Q: The target, a bacterial EfeM/EfeO family lipoprotein, has this sequence: MKKLTTLLLASTLLIAACGNDDSKKDDSKTSKKDDGVKAELKQATKAYDKYTDEQLNEFLKGTEKFVKAIENNDMAQAKALYPKVRMYYERSEPVAEAFGDLDPKIDARLADMKEEKKEKEWSGYHKIEKALYEDKKIDDVTKKDAQQLLKDAKELHAKLIH

The starting design is an 87-residue minibinder: SREMAERVLREVKEKQFRYFPLTEEQRRRFEEFFDILMKIVSGRAPPNILEQLAALLDKMSDQDALDALPAIQKFKAKVAKEKRRQQ

A model of the two together, with the target as the first chain:
Amino acid sequence: MKKLTTLLLASTLLIAACGNDDSKKDDSKTSKKDDGVKAELKQATKAYDKYTDEQLNEFLKGTEKFVKAIENNDMAQAKALYPKVRMYYERSEPVAEAFGDLDPKIDARLADMKEEKKEKEWSGYHKIEKALYEDKKIDDVTKKDAQQLLKDAKELHAKLIH
Amino acid sequence: SREMAERVLREVKEKQFRYFPLTEEQRRRFEEFFDILMKIVSGRAPPNILEQLAALLDKMSDQDALDALPAIQKFKAKVAKEKRRQQ
Repeated sequence: MKKLTTLLLASTLLIAACGNDDSKKDDSKTSKKDDGVKAELKQATKAYDKYTDEQLNEFLKGTEKFVKAIENNDMAQAKALYPKVRMYYERSEPVAEAFGDLDPKIDARLADMKEEKKEKEWSGYHKIEKALYEDKKIDDVTKKDAQQLLKDAKELHAKLIH
Repeated sequence: SREMAERVLREVKEKQFRYFPLTEEQRRRFEEFFDILMKIVSGRAPPNILEQLAALLDKMSDQDALDALPAIQKFKAKVAKEKRRQQ
């Protein structure tokens, strides 16, 4: 009677029914008791929505602090904040991907942009990560990238919060 | 395809272990979880795979389930995105 593990089970079964191949008999045998299972799934969905909202809130707060550190030329603070902000984003990223173009703006890697022939449009956390860890400097470009990142994070939050 | 789905699942697993703060016990449970998923995705699942999954889920706390759900949703979203790129 764990409502969240019931949702996890249901979500995992959808992967198995992803339409690759077969198991047509397995699909026809997913008859569960209707009343109790629906109630558990509804409660689990609300719990997951609350979890996702919490992660999105922390992502925005963390991004605000990260951008402020960059604007203040505080490389050490930006690096200290980066792992936690990545954690919050990764926890909420599945929702962000469902809403299209903001996820690439925030999280695309350079290789992804090159594959799509859009390298000049590259933005987001990985571009700033390169400045901090590879280029090892904060310059005017990095600060403009940070400003764009904050705008995109605010837009993401506004679109996805329940 | 199975090959694309396997690649996506490996990427999702790697991100899970890199970015989520897992205790050693949680890591072991998640390793088992991703092994079950890989068997399903690869078409190598034994007939009792759902019983194995259910037994694993009985060991998981609500917090474990909350941390695993993003991986499932990320996998689904990335597979759907990859199918659109192929069109």

Where do they meet?

A: All structures and binding outcomes here are computed, not measured. Binder helices 2, 3 and 4 gather around the target's greasy N-terminal stretch, from Leu4 to Ala16. Helix 4 also crosses the target's Tyr48, Tyr51 and charged surface from Glu90 to Glu97, while the end of helix 1 and the following loop rest near its Met87 and Glu90. The start is our first reference, the best design so far, against which each candidate is compared.

Q: What happens with lysine in place of Arg18, leucine in place of Phe20 and histidine in place of Ala65?

A: This candidate ranks lower, with no reliable binding pose. In the reference, Arg18 in helix 1 sits near the target's like-charged Arg109, the loop's Phe20 lies on target Glu90 and Arg91, and Ala65 in helix 4 touches target Leu4. Lost aromatic surface or crowding could matter, but the swaps cannot be separated.

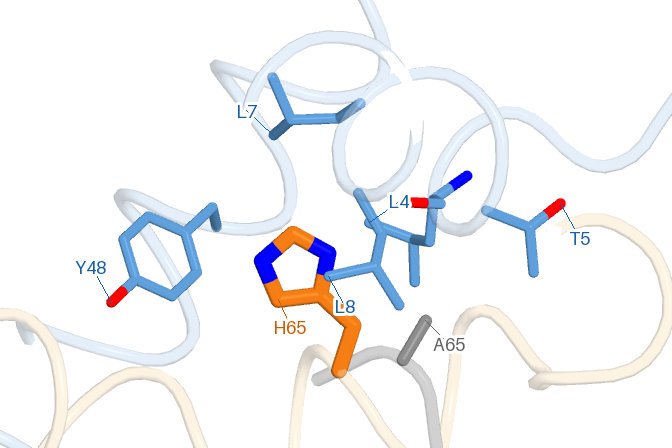
Histidine (orange) in place of Ala65 (gray), overlaid on the reference pose, with target Leu4, Leu7, Leu8 and Tyr48 in blue. Only one of the repeated predictions is pictured each time, with dashes for its possible hydrogen bonds; the text counts only contacts that most of the models share.

Q: And phenylalanine in place of Ile40?

A: It is expected to reduce affinity. Ile40, in helix 2, rests against the target's Ala16. The ring's placement is uncertain because the candidate has no dependable pose, so contacts offer no explanation.

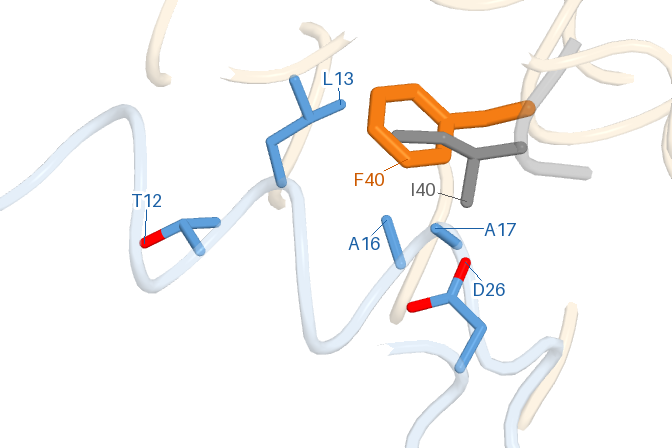
Phenylalanine in place of Ile40, near target Thr12, Leu13 and Ala16.

Q: How about glutamine in place of Phe33, asparagine in place of Asp67 and serine in place of Gln73?

A: The trio ranks lower and cannot be placed confidently. Phe33 in helix 2 covers target Leu8. In helix 4, Asp67 hydrogen-bonds to target Tyr51 and pairs with target Arg91, while Gln73 touches target Pro94. Losing either the greasy ring or the negative charge may hurt.

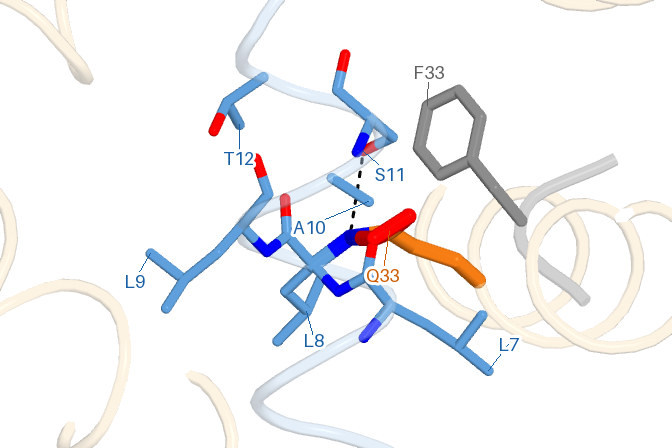
Glutamine in place of Phe33, beside target Leu7, Leu8 and Leu9.

Q: What of isoleucine in place of Leu53, leucine in place of Phe75 and lysine in place of Arg85?

A: Together they are expected to reduce affinity, and the pose becomes uncertain. Leu53 in helix 3 meets target Leu9 and Thr12. In helix 4, Phe75 meets target Ile15, and Arg85 grazes target Glu115. Each swap preserves chemical character, so shape may be the problem.

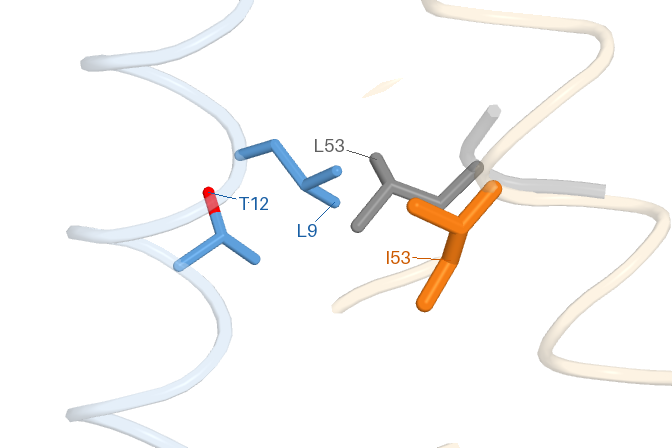
Isoleucine in place of Leu53, overlaid on the reference pose near target Leu9 and Thr12.

Q: Suppose we put isoleucine in place of Val41, tyrosine in place of Leu57 and isoleucine in place of Lys83?

A: That ranks lower, without a trustworthy pose. Val41 in helix 2 and Lys83 in helix 4 only brush the target's Ile15 and Cys18, respectively. Leu57 in helix 3 nestles against target Leu8 and Leu9, where tyrosine might be too bulky, though that swap is not isolated.

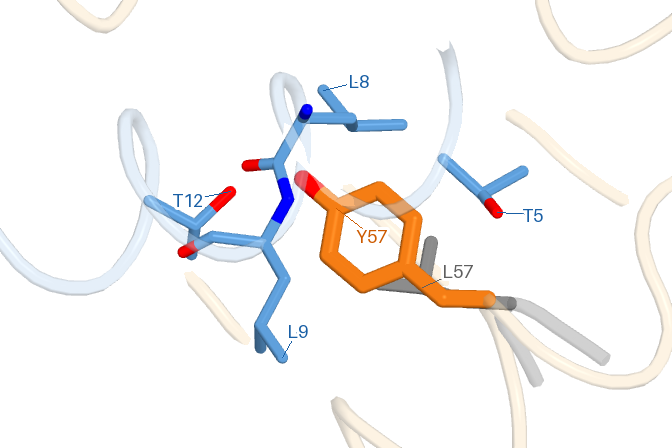
Tyrosine in place of Leu57, overlaid on the reference pose by target Leu8, Leu9 and Thr12.

Q: What does serine in place of Pro70 do?

A: It is expected to enhance affinity greatly, and this candidate becomes the reference. Pro70, within helix 4, lies against the target's Tyr48, Arg91 and Pro94. Serine instead touches target Tyr51 and hydrogen-bonds to the backbone of target Arg91. Proline cannot donate hydrogen bonds and tends to kink helices, so the gain plausibly reflects both the new bond and a more relaxed helix. Elsewhere, binder Phe20 reaches target Met87, while binder Lys74 loses its salt bridge to target Glu93.

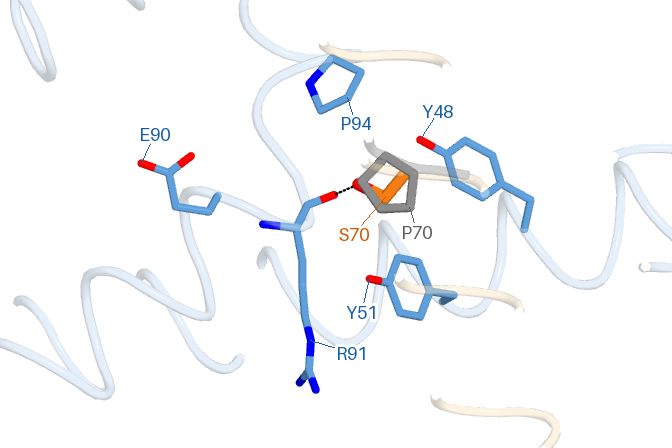
Serine in place of Pro70, among target Tyr48, Tyr51, Arg91 and Pro94.

Q: And threonine in place of Ala77?

A: The ranking is essentially unchanged, so the reference stays. Alanine in helix 4 hardly reaches the target's Glu97, whereas threonine rests against it. Extra contact with a flexible, charged side chain apparently adds little.

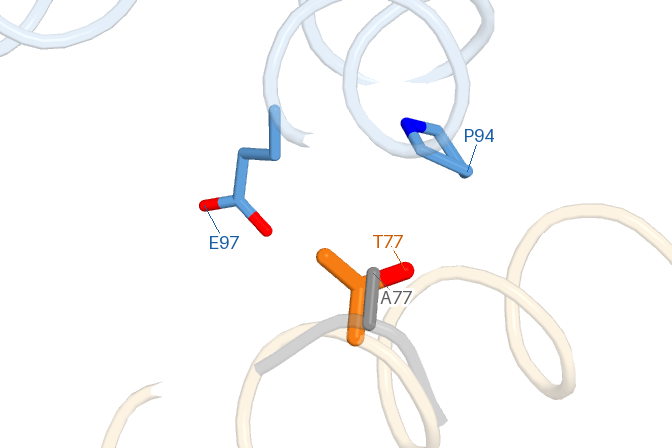
Threonine in place of Ala77, near target Pro94 and Glu97.

Q: How does phenylalanine in place of Ile40 fare on this reference?

A: It ranks about level and is not kept. Position 40 trades target Ala16 for target Leu13, while the binder's Ala54 and Lys74 lose touch with the target's Leu9 and Pro94. Gains and losses may cancel. Since the same swap ranks lower with Pro70 present, its effect depends on context.

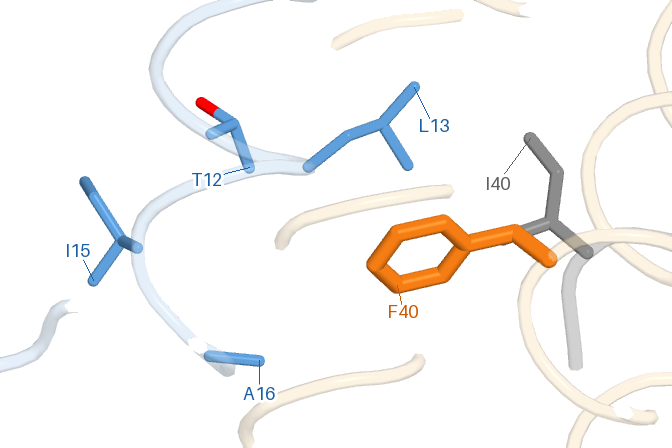
Phenylalanine in place of Ile40, beside target Leu13, Ile15 and Ala16.

Q: What about aspartate in place of Val79?

A: Affinity is expected to be reduced. Both side chains, in helix 4, merely skim the target's Cys18, so contacts do not explain it. A charge near a greasy stretch, or aspartate's poor fit in helices, might be responsible.

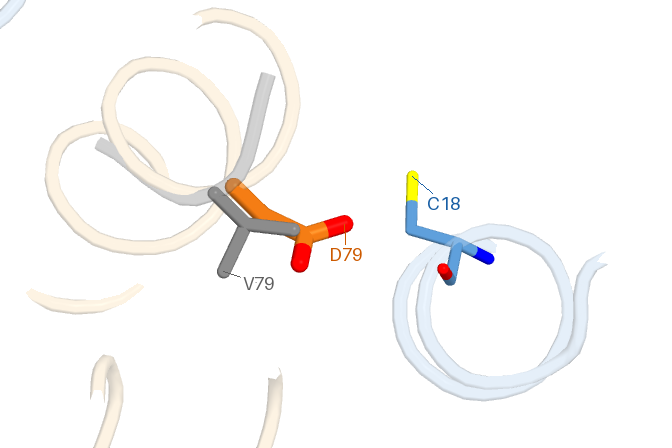
Aspartate in place of Val79, near target Cys18.

Q: And methionine in place of Gln63?

A: This ranks higher and becomes the reference. Glutamine, early in helix 4, scarcely touches the target's Tyr51 and Arg91. Methionine settles against Tyr51, and its flexible, nonpolar chain probably suits that ring better. Binder Phe33, Leu37 and Ile40 also gain contact with target Leu7, Leu14 and Leu13, respectively, although binder Leu53 leaves target Leu9 and Thr12.

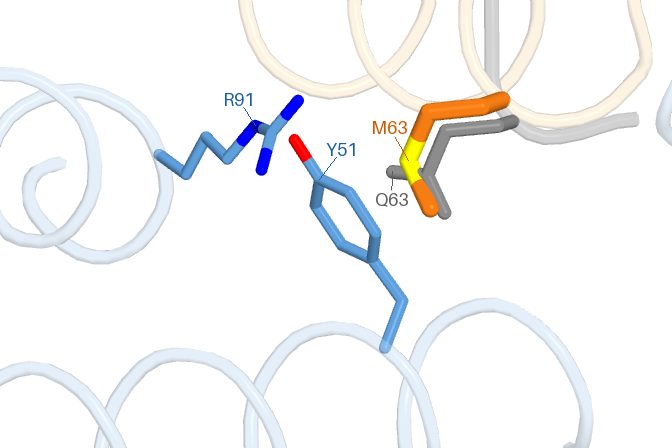
Methionine in place of Gln63, by target Tyr51 and Arg91.

Q: What follows from glutamine in place of Phe20, glutamine in place of Ala54 and valine in place of Lys81?

A: The candidate ranks lower, and its pose shifts. The loop's Phe20 covers target Met87, Glu90 and Arg91, whereas glutamine only grazes Met87 and Arg91. Valine in helix 4 gives up Lys81's salt bridge to target Glu97. Gln54 in helix 3 gains contact with target Leu9, but the new helix 2 contacts that accompany Met63 disappear. The losses seem to outweigh the gains.

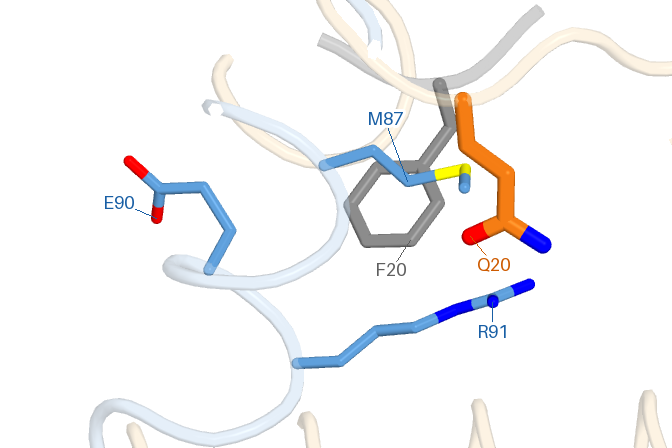
Glutamine in place of Phe20, near target Met87, Glu90 and Arg91.

Q: How about glutamine in place of Asp67, tyrosine in place of Lys74 and histidine in place of Lys83?

A: These helix 4 swaps are expected to reduce affinity sharply, and no credible pose emerges. In the reference, Asp67 engages target Tyr51 and Arg91, Lys74 bonds to both the backbone and the charge of target Glu90, and Lys83 hydrogen-bonds to target Asn20. Removing complementary charges is a likely cause, though no single swap can be blamed.

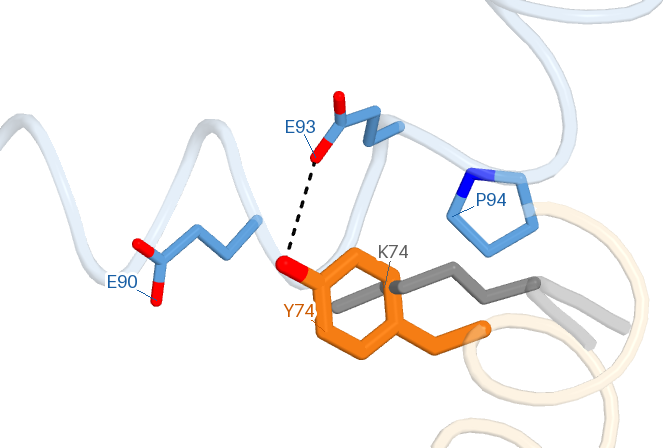
Tyrosine in place of Lys74, near target Glu90, Glu93 and Pro94.

Q: And arginine in place of Lys15, aspartate in place of Ala68 and leucine in place of Phe75?

A: The combination ranks far lower, with its placement unresolved. Lys15 in helix 1 forms salt bridges with target Glu93 and Asp107. In helix 4, Ala68 touches target Leu7, and Phe75 lies on target Leu14 and Cys18. Arginine preserves the charge, but aspartate beside a leucine could be costly, as could the smaller side chain at 75.

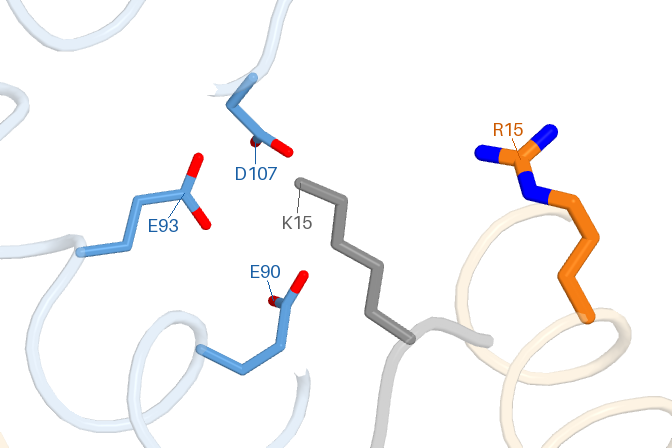
Arginine in place of Lys15, overlaid on the reference pose near target Glu90, Glu93 and Asp107.

Q: What about phenylalanine in place of Ile40, valine in place of Ala65 and threonine in place of Ala77?

A: The set is expected to enhance affinity, and it becomes the reference. Position 40 moves from target Leu13 and Leu14 to target Ile15. Val65 presses against target Lys3 and Leu4, which alanine only brushes, and position 77 stays on target Glu97. Binder Met63 also reaches target Arg91, while binder Asp62 loses a salt bridge to target Lys3. Valine's added nonpolar surface is a tempting explanation, since neither other swap helps alone on earlier references, but the credit belongs to the combination.

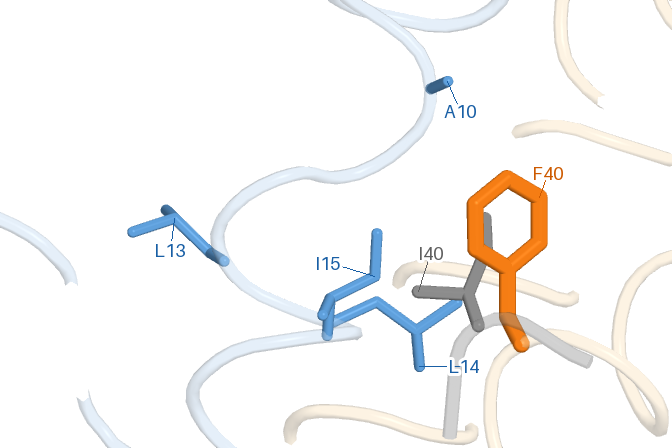
Phenylalanine in place of Ile40, among target Leu13, Leu14 and Ile15.

Q: And arginine in place of Tyr19, glycine in place of Leu66 and arginine in place of Ser70?

A: This ranks much lower and has no convincing pose. Tyr19 in helix 1 rests on target Arg86 and Glu90. In helix 4, Leu66 spans target Leu4 and Tyr51, and Ser70 bonds to the backbone of target Arg91. Glycine strips away packing and may loosen the helix, while the arginines could be repelled by the target's own.

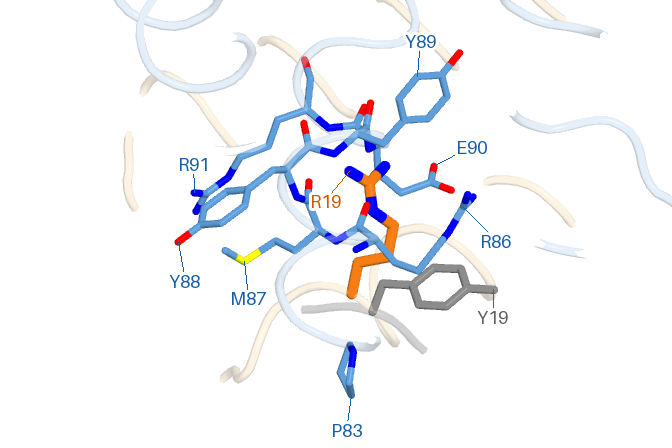
Arginine in place of Tyr19, overlaid on the reference pose by target Arg86, Met87 and Glu90.

Q: Which design is best overall?

A: The one carrying Phe40, Met63, Val65, Ser70 and Thr77, which ranks far higher than the start and has a confidently predicted interface: SREMAERVLREVKEKQFRYFPLTEEQRRRFEEFFDILMKFVSGRAPPNILEQLAALLDKMSDMDVLDALSAIQKFKTKVAKEKRRQQ

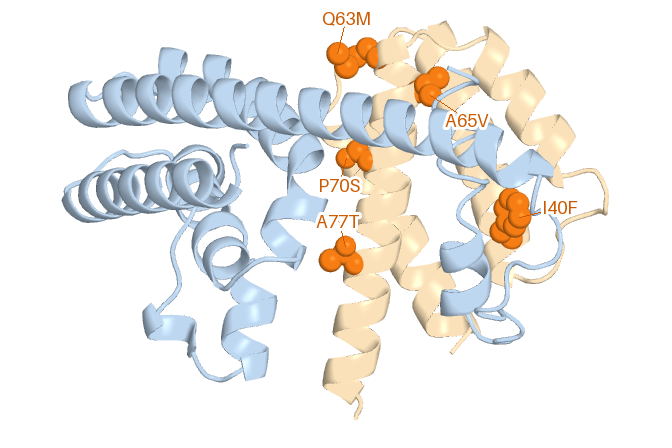
The final complex, with the target pale blue, the binder pale orange and side chains that differ from the start as orange spheres.

Q: What does this target want from a binder?

A: The predictions favor a binder whose helix 4 fits closely around the target's Tyr51 and Arg91. The clearest evidence supports serine, a small hydrogen-bond donor, at binder position 70 and nonpolar methionine at 63.

Contacts and combined swaps suggest the rest, less firmly. The modelled interface uses binder Asp67, Lys74 and Lys78 opposite target Arg91, Glu90 and Glu93/Glu97, respectively. Aromatic binder residues at 19 and 20 cover the surface around target Glu90, and nonpolar ones at 33, 40, 57, 65, 66, 69 and 75 enclose the target's N-terminal stretch.

The predictions argue against proline at binder position 70 and aspartate at 79 and, more tentatively, against neutralizing those charge pairs or making the greasy contacts smaller or polar.